# Designing a minibinder for a bacterial DUF488 protein

The target is a bacterial DUF488 domain-containing protein.

Target sequence: MKIKLKRIYETFSPTDGYRVLVDRLWPRGISKENAHIEEWNKELAPSNELRKWFHHDPKLWKVFSEKYETELKEKGSGKEFLDRNKKQNLITLVYAAKDELHCHPLILKKYLENLILNDKIS

Starting binder sequence: MTYMERQMEKIAQAVFQKYMAAPPEKQNETFVDNEIEMFLLDLLKDDLPADEMFMVADRTFDRAMELVRAAQ

The predicted pose of the binder on its target:
Amino acid sequence: MKIKLKRIYETFSPTDGYRVLVDRLWPRGISKENAHIEEWNKELAPSNELRKWFHHDPKLWKVFSEKYETELKEKGSGKEFLDRNKKQNLITLVYAAKDELHCHPLILKKYLENLILNDKIS
Amino acid sequence: MTYMERQMEKIAQAVFQKYMAAPPEKQNETFVDNEIEMFLLDLLKDDLPADEMFMVADRTFDRAMELVRAAQ
Repeated sequence: MKIKLKRIYETFSPTDGYRVLVDRLWPRGISKENAHIEEWNKELAPSNELRKWFHHDPKLWKVFSEKYETELKEKGSGKEFLDRNKKQNLITLVYAAKDELHCHPLILKKYLENLILNDKIS
Repeated sequence: MTYMERQMEKIAQAVFQKYMAAPPEKQNETFVDNEIEMFLLDLLKDDLPADEMFMVADRTFDRAMELVRAAQ
């Protein structure tokens, strides 16, 4: 299983595989018909509280990353998601945020990749 | 006016005030989008289908931008 990232506002490609929206809110300006989303998984997004605290501030990125990873571990949402999608060869995590260096899908991708690796070793 | 329409108007007005108080380098559409997001995270929690959430977000943004353009 391979995991990629893509902003929802980038051009859809048939080669994107299983497209999963990992934002809490539906992105502005993109209809459900045009989004080509296979799954909207709000449980993979940061909590509303953490998202509001972060408020797109790059200075908070390190602390945000640590808090978000803790949320994922405590909720078990990453494992649940991977267990349901074992048949997928490629998953594309889709998101709206403009800051490609300080956006939660970076943390989520690494977290899911680590779960996949640990499962293969176990 | 429905409950949701009242909420969208309240959010648009609040975001407009934040916009007008923000430094000039932050006064752009991205700021409006980001501040609307903060209010919608509280308002919408987990309850709306994609189509309804899309509509709420779009209408709130359009109304906030109407206020911004009228003030220029």

All structures and outcomes here are computed rather than measured, so real binding may differ.

## Helix 3 and the target's tryptophans

In the binder's helix 3, A50 and M53 rest against target W26 and W40, and M53 also reaches target L25. Does the A50P, M53N mutant show enhanced predicted affinity over the starting design, our first baseline?

No, it is comparable, and the baseline stays. P50 adds contact with target K32, while N53 gives up L25 but hydrogen bonds to the backbone of W26. Binder L41 and D42 lose some packing, so the gains and losses may cancel.

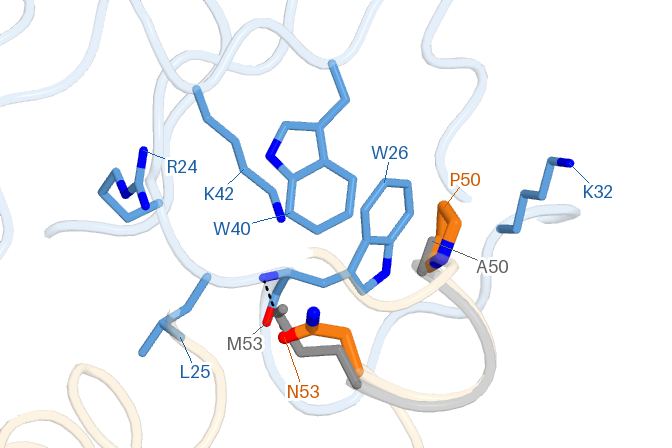
A50P and M53N near target L25, W26, K32 and W40, with old side chains in gray, new ones in orange and target residues in blue. Here and below, any dashes link polar atoms that lie close in one sampled model; a bond that most other predictions lack is treated as absent in the text.

Binder A50 offers target W26 and W40 only a methyl group. How is the computed thermodynamic favourability of binding affected by A50Y?

It is essentially unaffected, and alanine stays. The tyrosine keeps W26 and trades W40 for target K32, suggesting that this site has room for a ring but little use for one.

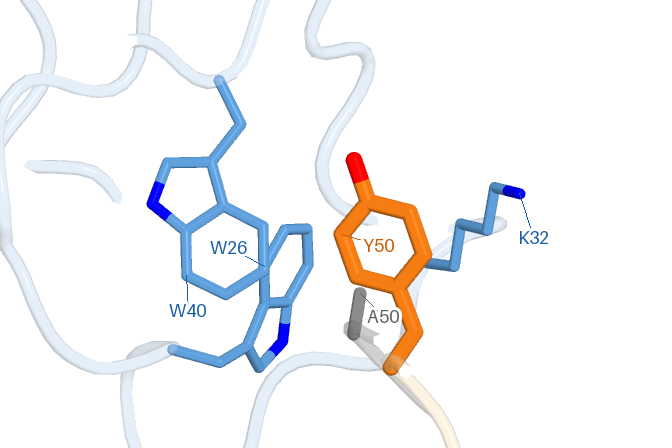
A50Y beside target W26, K32 and W40.

## Helix 2 and the loop that follows it

Binder E35 in helix 2 hydrogen bonds to target H55, and D46 in the binder's loop forms a salt bridge with target R24. True or false: E35Q with D46A would boost the binder's predicted affinity.

False; predicted affinity goes down sharply, and both mutations are discarded. The mutant cannot be placed reliably on the target, so its contacts are unknown. Removing negative charges plausibly hurts against a surface rich in arginine and lysine, though neither mutation can be singled out.

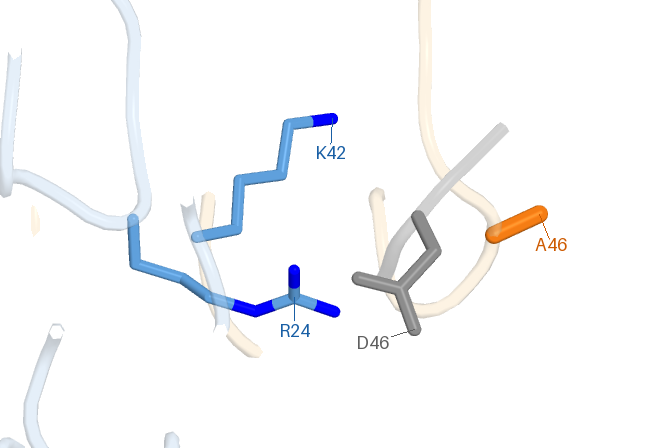
D46A beside target R24 and K42.

Further along helix 2, binder L40 and L44 only graze target L25. Up, down or flat: how does the L40E, L44I mutant affect modelled binding?

Down, so the leucines stay. No trustworthy arrangement of the complex emerges. Glutamate puts a charge beside a hydrophobic target residue, and isoleucine suits a helix less well than leucine, so either could contribute.

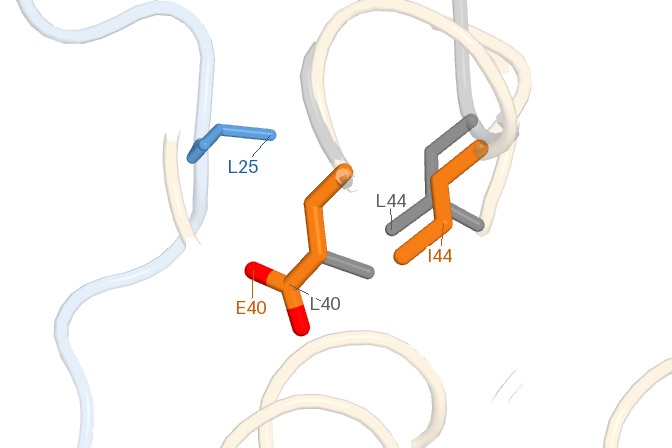
L40E and L44I around target L25.

## The target's loop from L25 to S31

Binder M53 lies against target L25, W26 and W40, while its neighbour F54 covers target W26, G29, I30 and S31. What happens to predicted affinity when M53H and F54R are introduced?

It rises greatly, and this mutant becomes the baseline. H53 keeps the methionine's partners and R54 keeps all of the phenylalanine's except G29, while binder L41 loses touch with target R24. These contacts do not explain the gain. Polar side chains that can still pack may suit this patch, but the credit belongs to the pair.

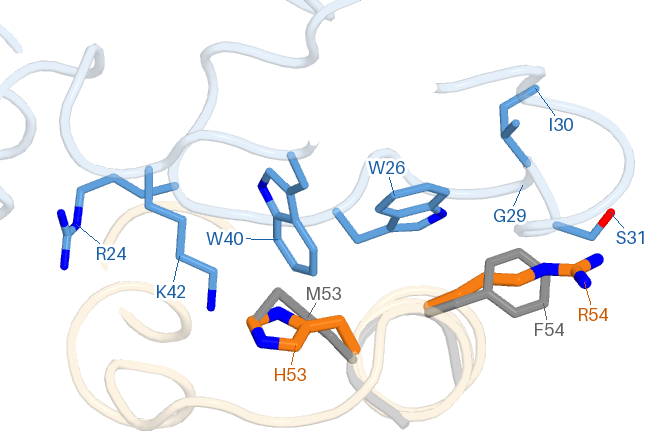
M53H and F54R among target W26, G29, I30, S31 and W40.

Binder D33 forms a salt bridge with target R28. Binder E37 forms one with target R51, hydrogen bonds to H56 and leans on L25. Does the D33L, E37Y mutant show enhanced predicted affinity over the baseline?

No, it is greatly diminished, and the baseline stands. The prediction leaves the binder's placement uncertain. Neither leucine nor tyrosine offers an arginine a negative charge, so lost charge pairing is a likely cause.

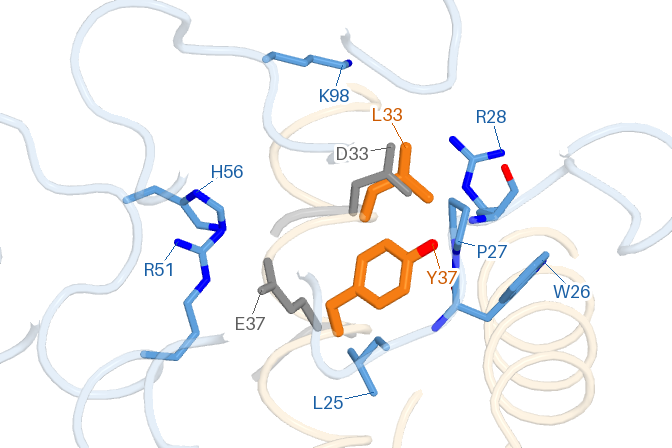
D33L and E37Y, laid onto the earlier design's pose, near target L25, R28, R51 and H56.

## The binder's loop and its flanking helices

In the binder's loop, D47 just brushes target K42, and P49 has no consistent partner. How is the computed favourability of binding affected by D47S with P49D?

It goes up, and both mutations join the baseline. S47 makes a backbone hydrogen bond with K42, and D49 lightly touches target W40. In helix 3, H53 gains a hydrogen bond to the backbone of target W26 and A57 settles against target R28, although binder E37 and R54 lose their packing on target L25 and W26, respectively. The altered loop may let helix 3 seat more comfortably.

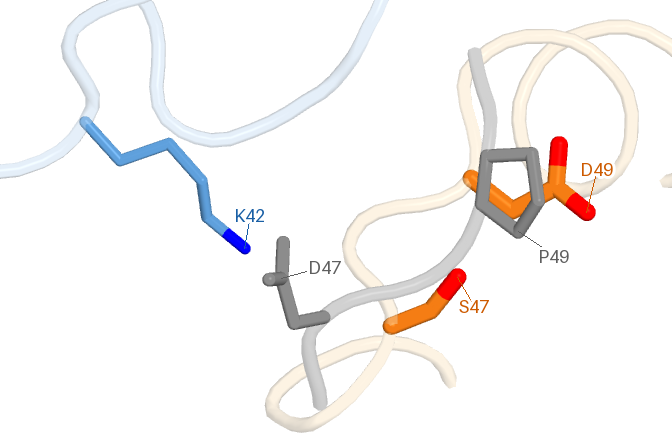
D47S and P49D near target K42.

In this baseline, binder A50 sits against target W26 and K32. True or false: A50P alone would boost predicted affinity.

False; predicted affinity stays about level, and alanine is kept. Proline adds contact with target W40 to no evident benefit. It is probably tolerated because position 50 begins the helix, where its missing backbone NH costs little.

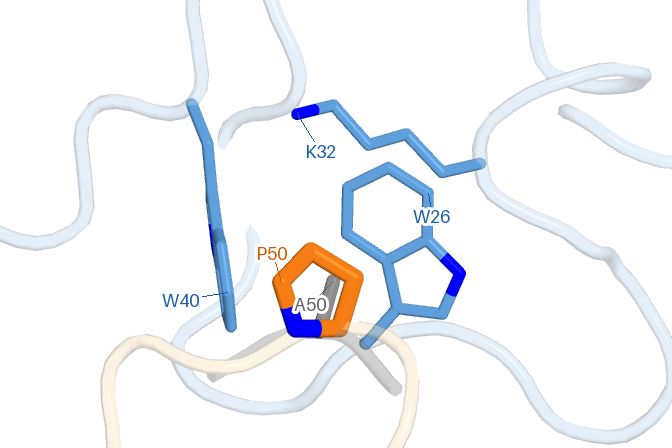
A50P beside target W26, K32 and W40.

Binder L41 nestles among target L25, N48 and R51, with a backbone hydrogen bond to N48. Across the loop, binder D51 only skims target K32. Does the L41S, D51W mutant send modelled binding up or down, or leave it flat?

Down by a wide margin, and neither mutation is kept. There is no dependable structure to inspect. Serine is probably too small and polar to replace the leucine's packing, though the bulky tryptophan and lost negative charge may also matter.

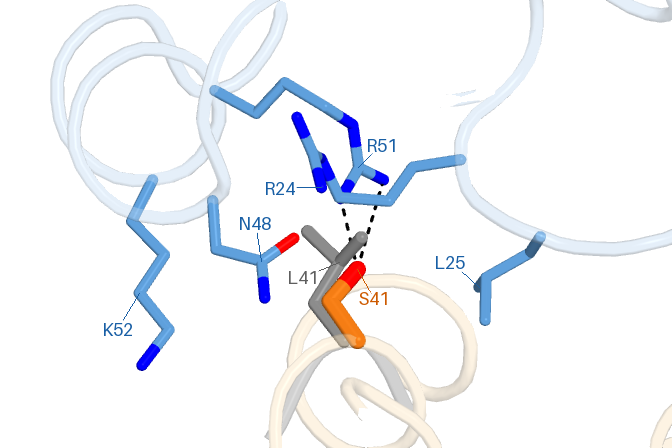
L41S among target L25, N48, R51 and K52.

Binder S47 has its backbone hydrogen bond with target K42, and binder A50 meets target W26 and K32. What happens to predicted affinity when S47D and A50P are introduced?

It falls, so the baseline is unchanged. Yet D47 forms a salt bridge with K42, P50 reaches target W40, and other contacts appear, including a hydrogen bond from binder D51 to the backbone of target K32. The backbone bond with K42 is lost, as is binder A57's packing on target R28. Since A50P alone is neutral on this baseline, S47D is the likelier cause, perhaps through a shift in how the loop positions helix 3.

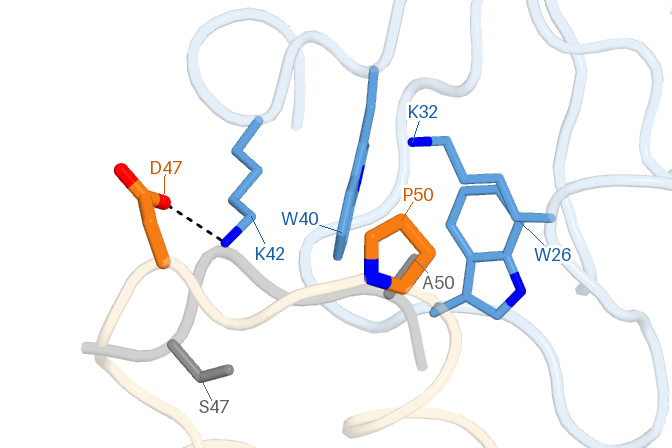
S47D and A50P near target W26, K32, W40 and K42.

## The contact faces of helices 2 and 3

Binder N34 both touches and hydrogen bonds to target H56, while binder L44 now rests on target L25. Does the N34T, L44V mutant show enhanced predicted affinity over the baseline?

No, it is much diminished, and the mutant is set aside. T34 still touches H56 but loses the hydrogen bond, and V44 no longer holds a contact. Binder E37 and L41 gain some packing, which does not compensate. Both new side chains are shorter and branch near the backbone, so they may lack reach or weaken the helix.

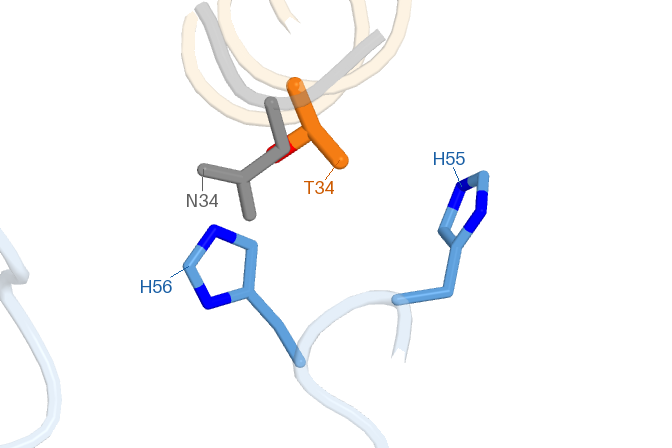
N34T beside target H55 and H56.

Binder L41 fills the space between target L25, N48 and R51. How is the computed favourability of binding affected by L41F?

It goes down, and leucine stays. Phenylalanine keeps those partners and the backbone hydrogen bond to N48, and even adds target K52, so the contacts do not account for the loss. A rigid, flat ring may fit this space less well than leucine.

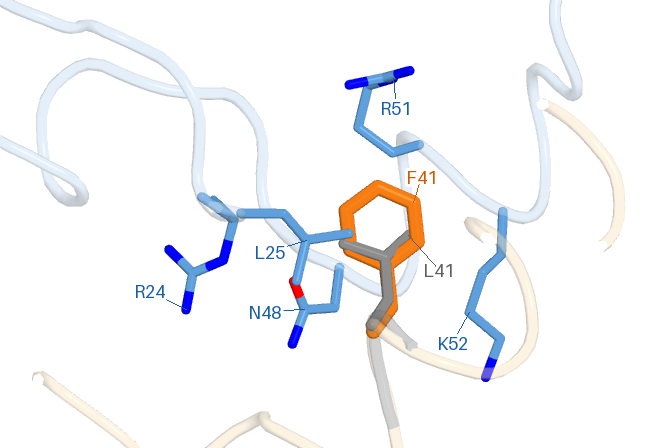
L41F among target L25, N48, R51 and K52.

In helix 3, binder F61 lies against target R28. True or false: F61G would boost predicted affinity.

False; predicted affinity drops steeply, and F61 is retained. Glycine hardly reaches R28, and a new salt bridge from binder D58 to that arginine does not make up the difference. The ring probably gives the arginine a broad surface to lie on, and glycine may also loosen the helix.

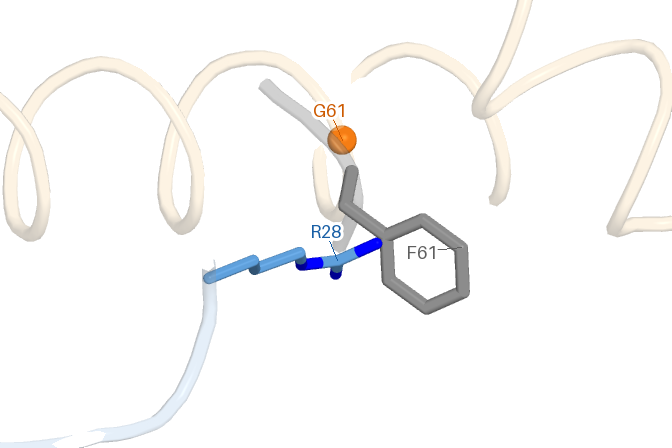
F61G beside target R28.

## Around the target's K42 and R28

In the binder's loop, L48 rests against target K42. Up, down or flat: how does L48D affect modelled binding?

Up, and the mutant becomes the baseline. D48 forms a salt bridge with K42, so charge pairing likely serves here better than hydrophobic contact. Placement seems to matter, since aspartate at position 47 pairs with the same lysine in a mutant predicted to bind less well.

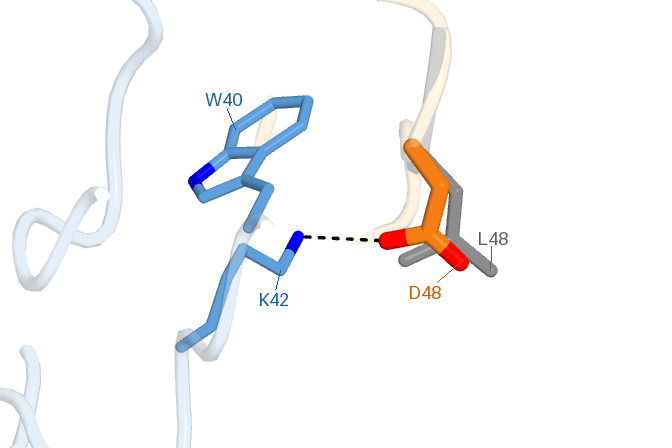
L48D near target W40 and K42.

Binder D33 pairs its charge with target R28, and binder E35 touches and hydrogen bonds to target H55. What happens to predicted affinity when D33Y and E35L are introduced?

It falls a long way, and the acids stay. Y33 lies on R28 without a salt bridge, and L35 loses hold of the target. Binder N34 loses its hydrogen bond to target H56, and binder A50 and A57 lose packing, although binder D58 now pairs with R28. As with the earlier mutants at 33 and 35, losing acidic groups from helix 2 is a plausible cause.

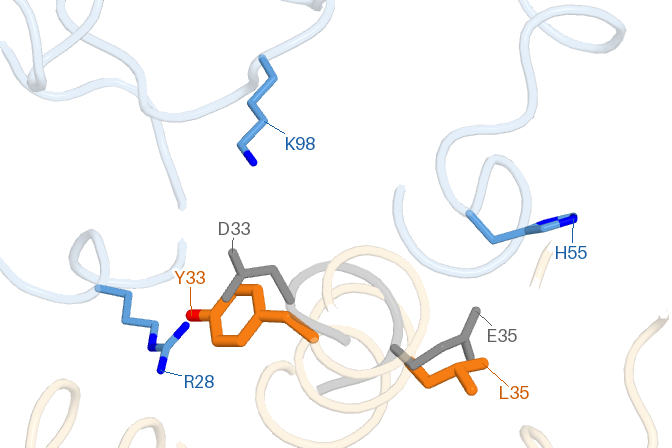
D33Y and E35L near target R28, H55 and K98.

Binder K45 makes only glancing contact with target K42 and N48, while binder A50 sits on target W26 and K32. Does the K45L, A50Y mutant show enhanced predicted affinity over the baseline?

No, it is diminished, and neither mutation is adopted. L45 remains at the fringe, now also brushing target R24, and Y50 adds target W40, so the contacts offer no clear reason. The earlier neutral result for A50Y casts suspicion on K45L, but that comparison uses a different baseline.

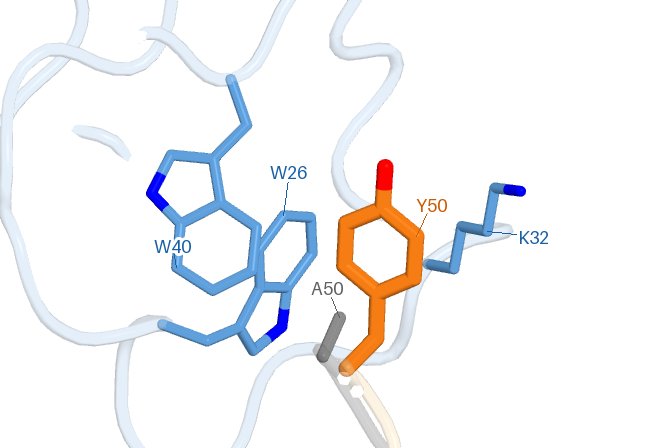
A50Y against target W26, K32 and W40.

## What this target wants from a binder

The best design carries D47S, L48D, P49D, M53H and F54R. It is predicted to bind far better than the starting design, with a confidently modelled interface.

Final binder sequence: MTYMERQMEKIAQAVFQKYMAAPPEKQNETFVDNEIEMFLLDLLKDSDDADEHRMVADRTFDRAMELVRAAQ

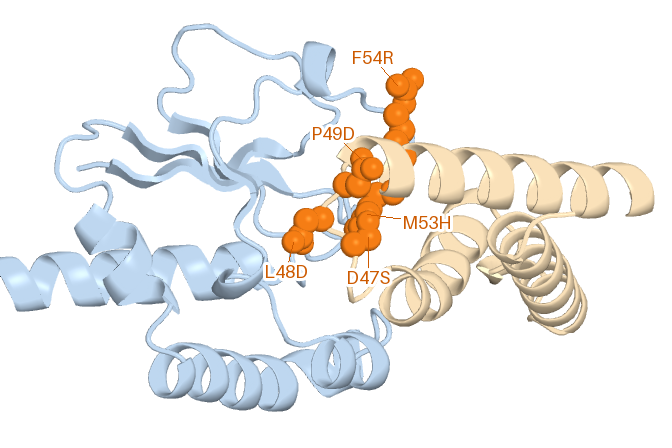
The whole final complex, with the target in pale blue, the binder in pale orange and side chains that differ from the start as orange spheres.

On helix 2, the predictions favour acidic and hydrogen-bonding side chains facing the target's basic residues and histidines. Binder D33, E37 and D42 pair with target R28, R51 and K52, respectively, while binder N34 and E35 bond to target H56 and H55. Beside them, binder leucines 40, 41 and 44 gather around target L25, with leucine preferred over phenylalanine at 41.

In the binder's loop, they favour S47 together with D49, and an aspartate at 48 to meet target K42. On helix 3, they favour H53 and R54 as a pair, the histidine against target L25, W26 and W40 and the arginine along target I30 and S31, with the ring of F61 on target R28. Binder position 50 accepts alanine or proline about equally, and tyrosine brings no gain.

The predictions argue against stripping acids from helix 2, shortening binder N34 and L44 together, putting polar residues among the leucines, or removing the ring at 61. Many of these warnings come from paired mutations, so they apply more firmly to regions than to single residues. Extra bulk or an added contact does not by itself improve predicted binding.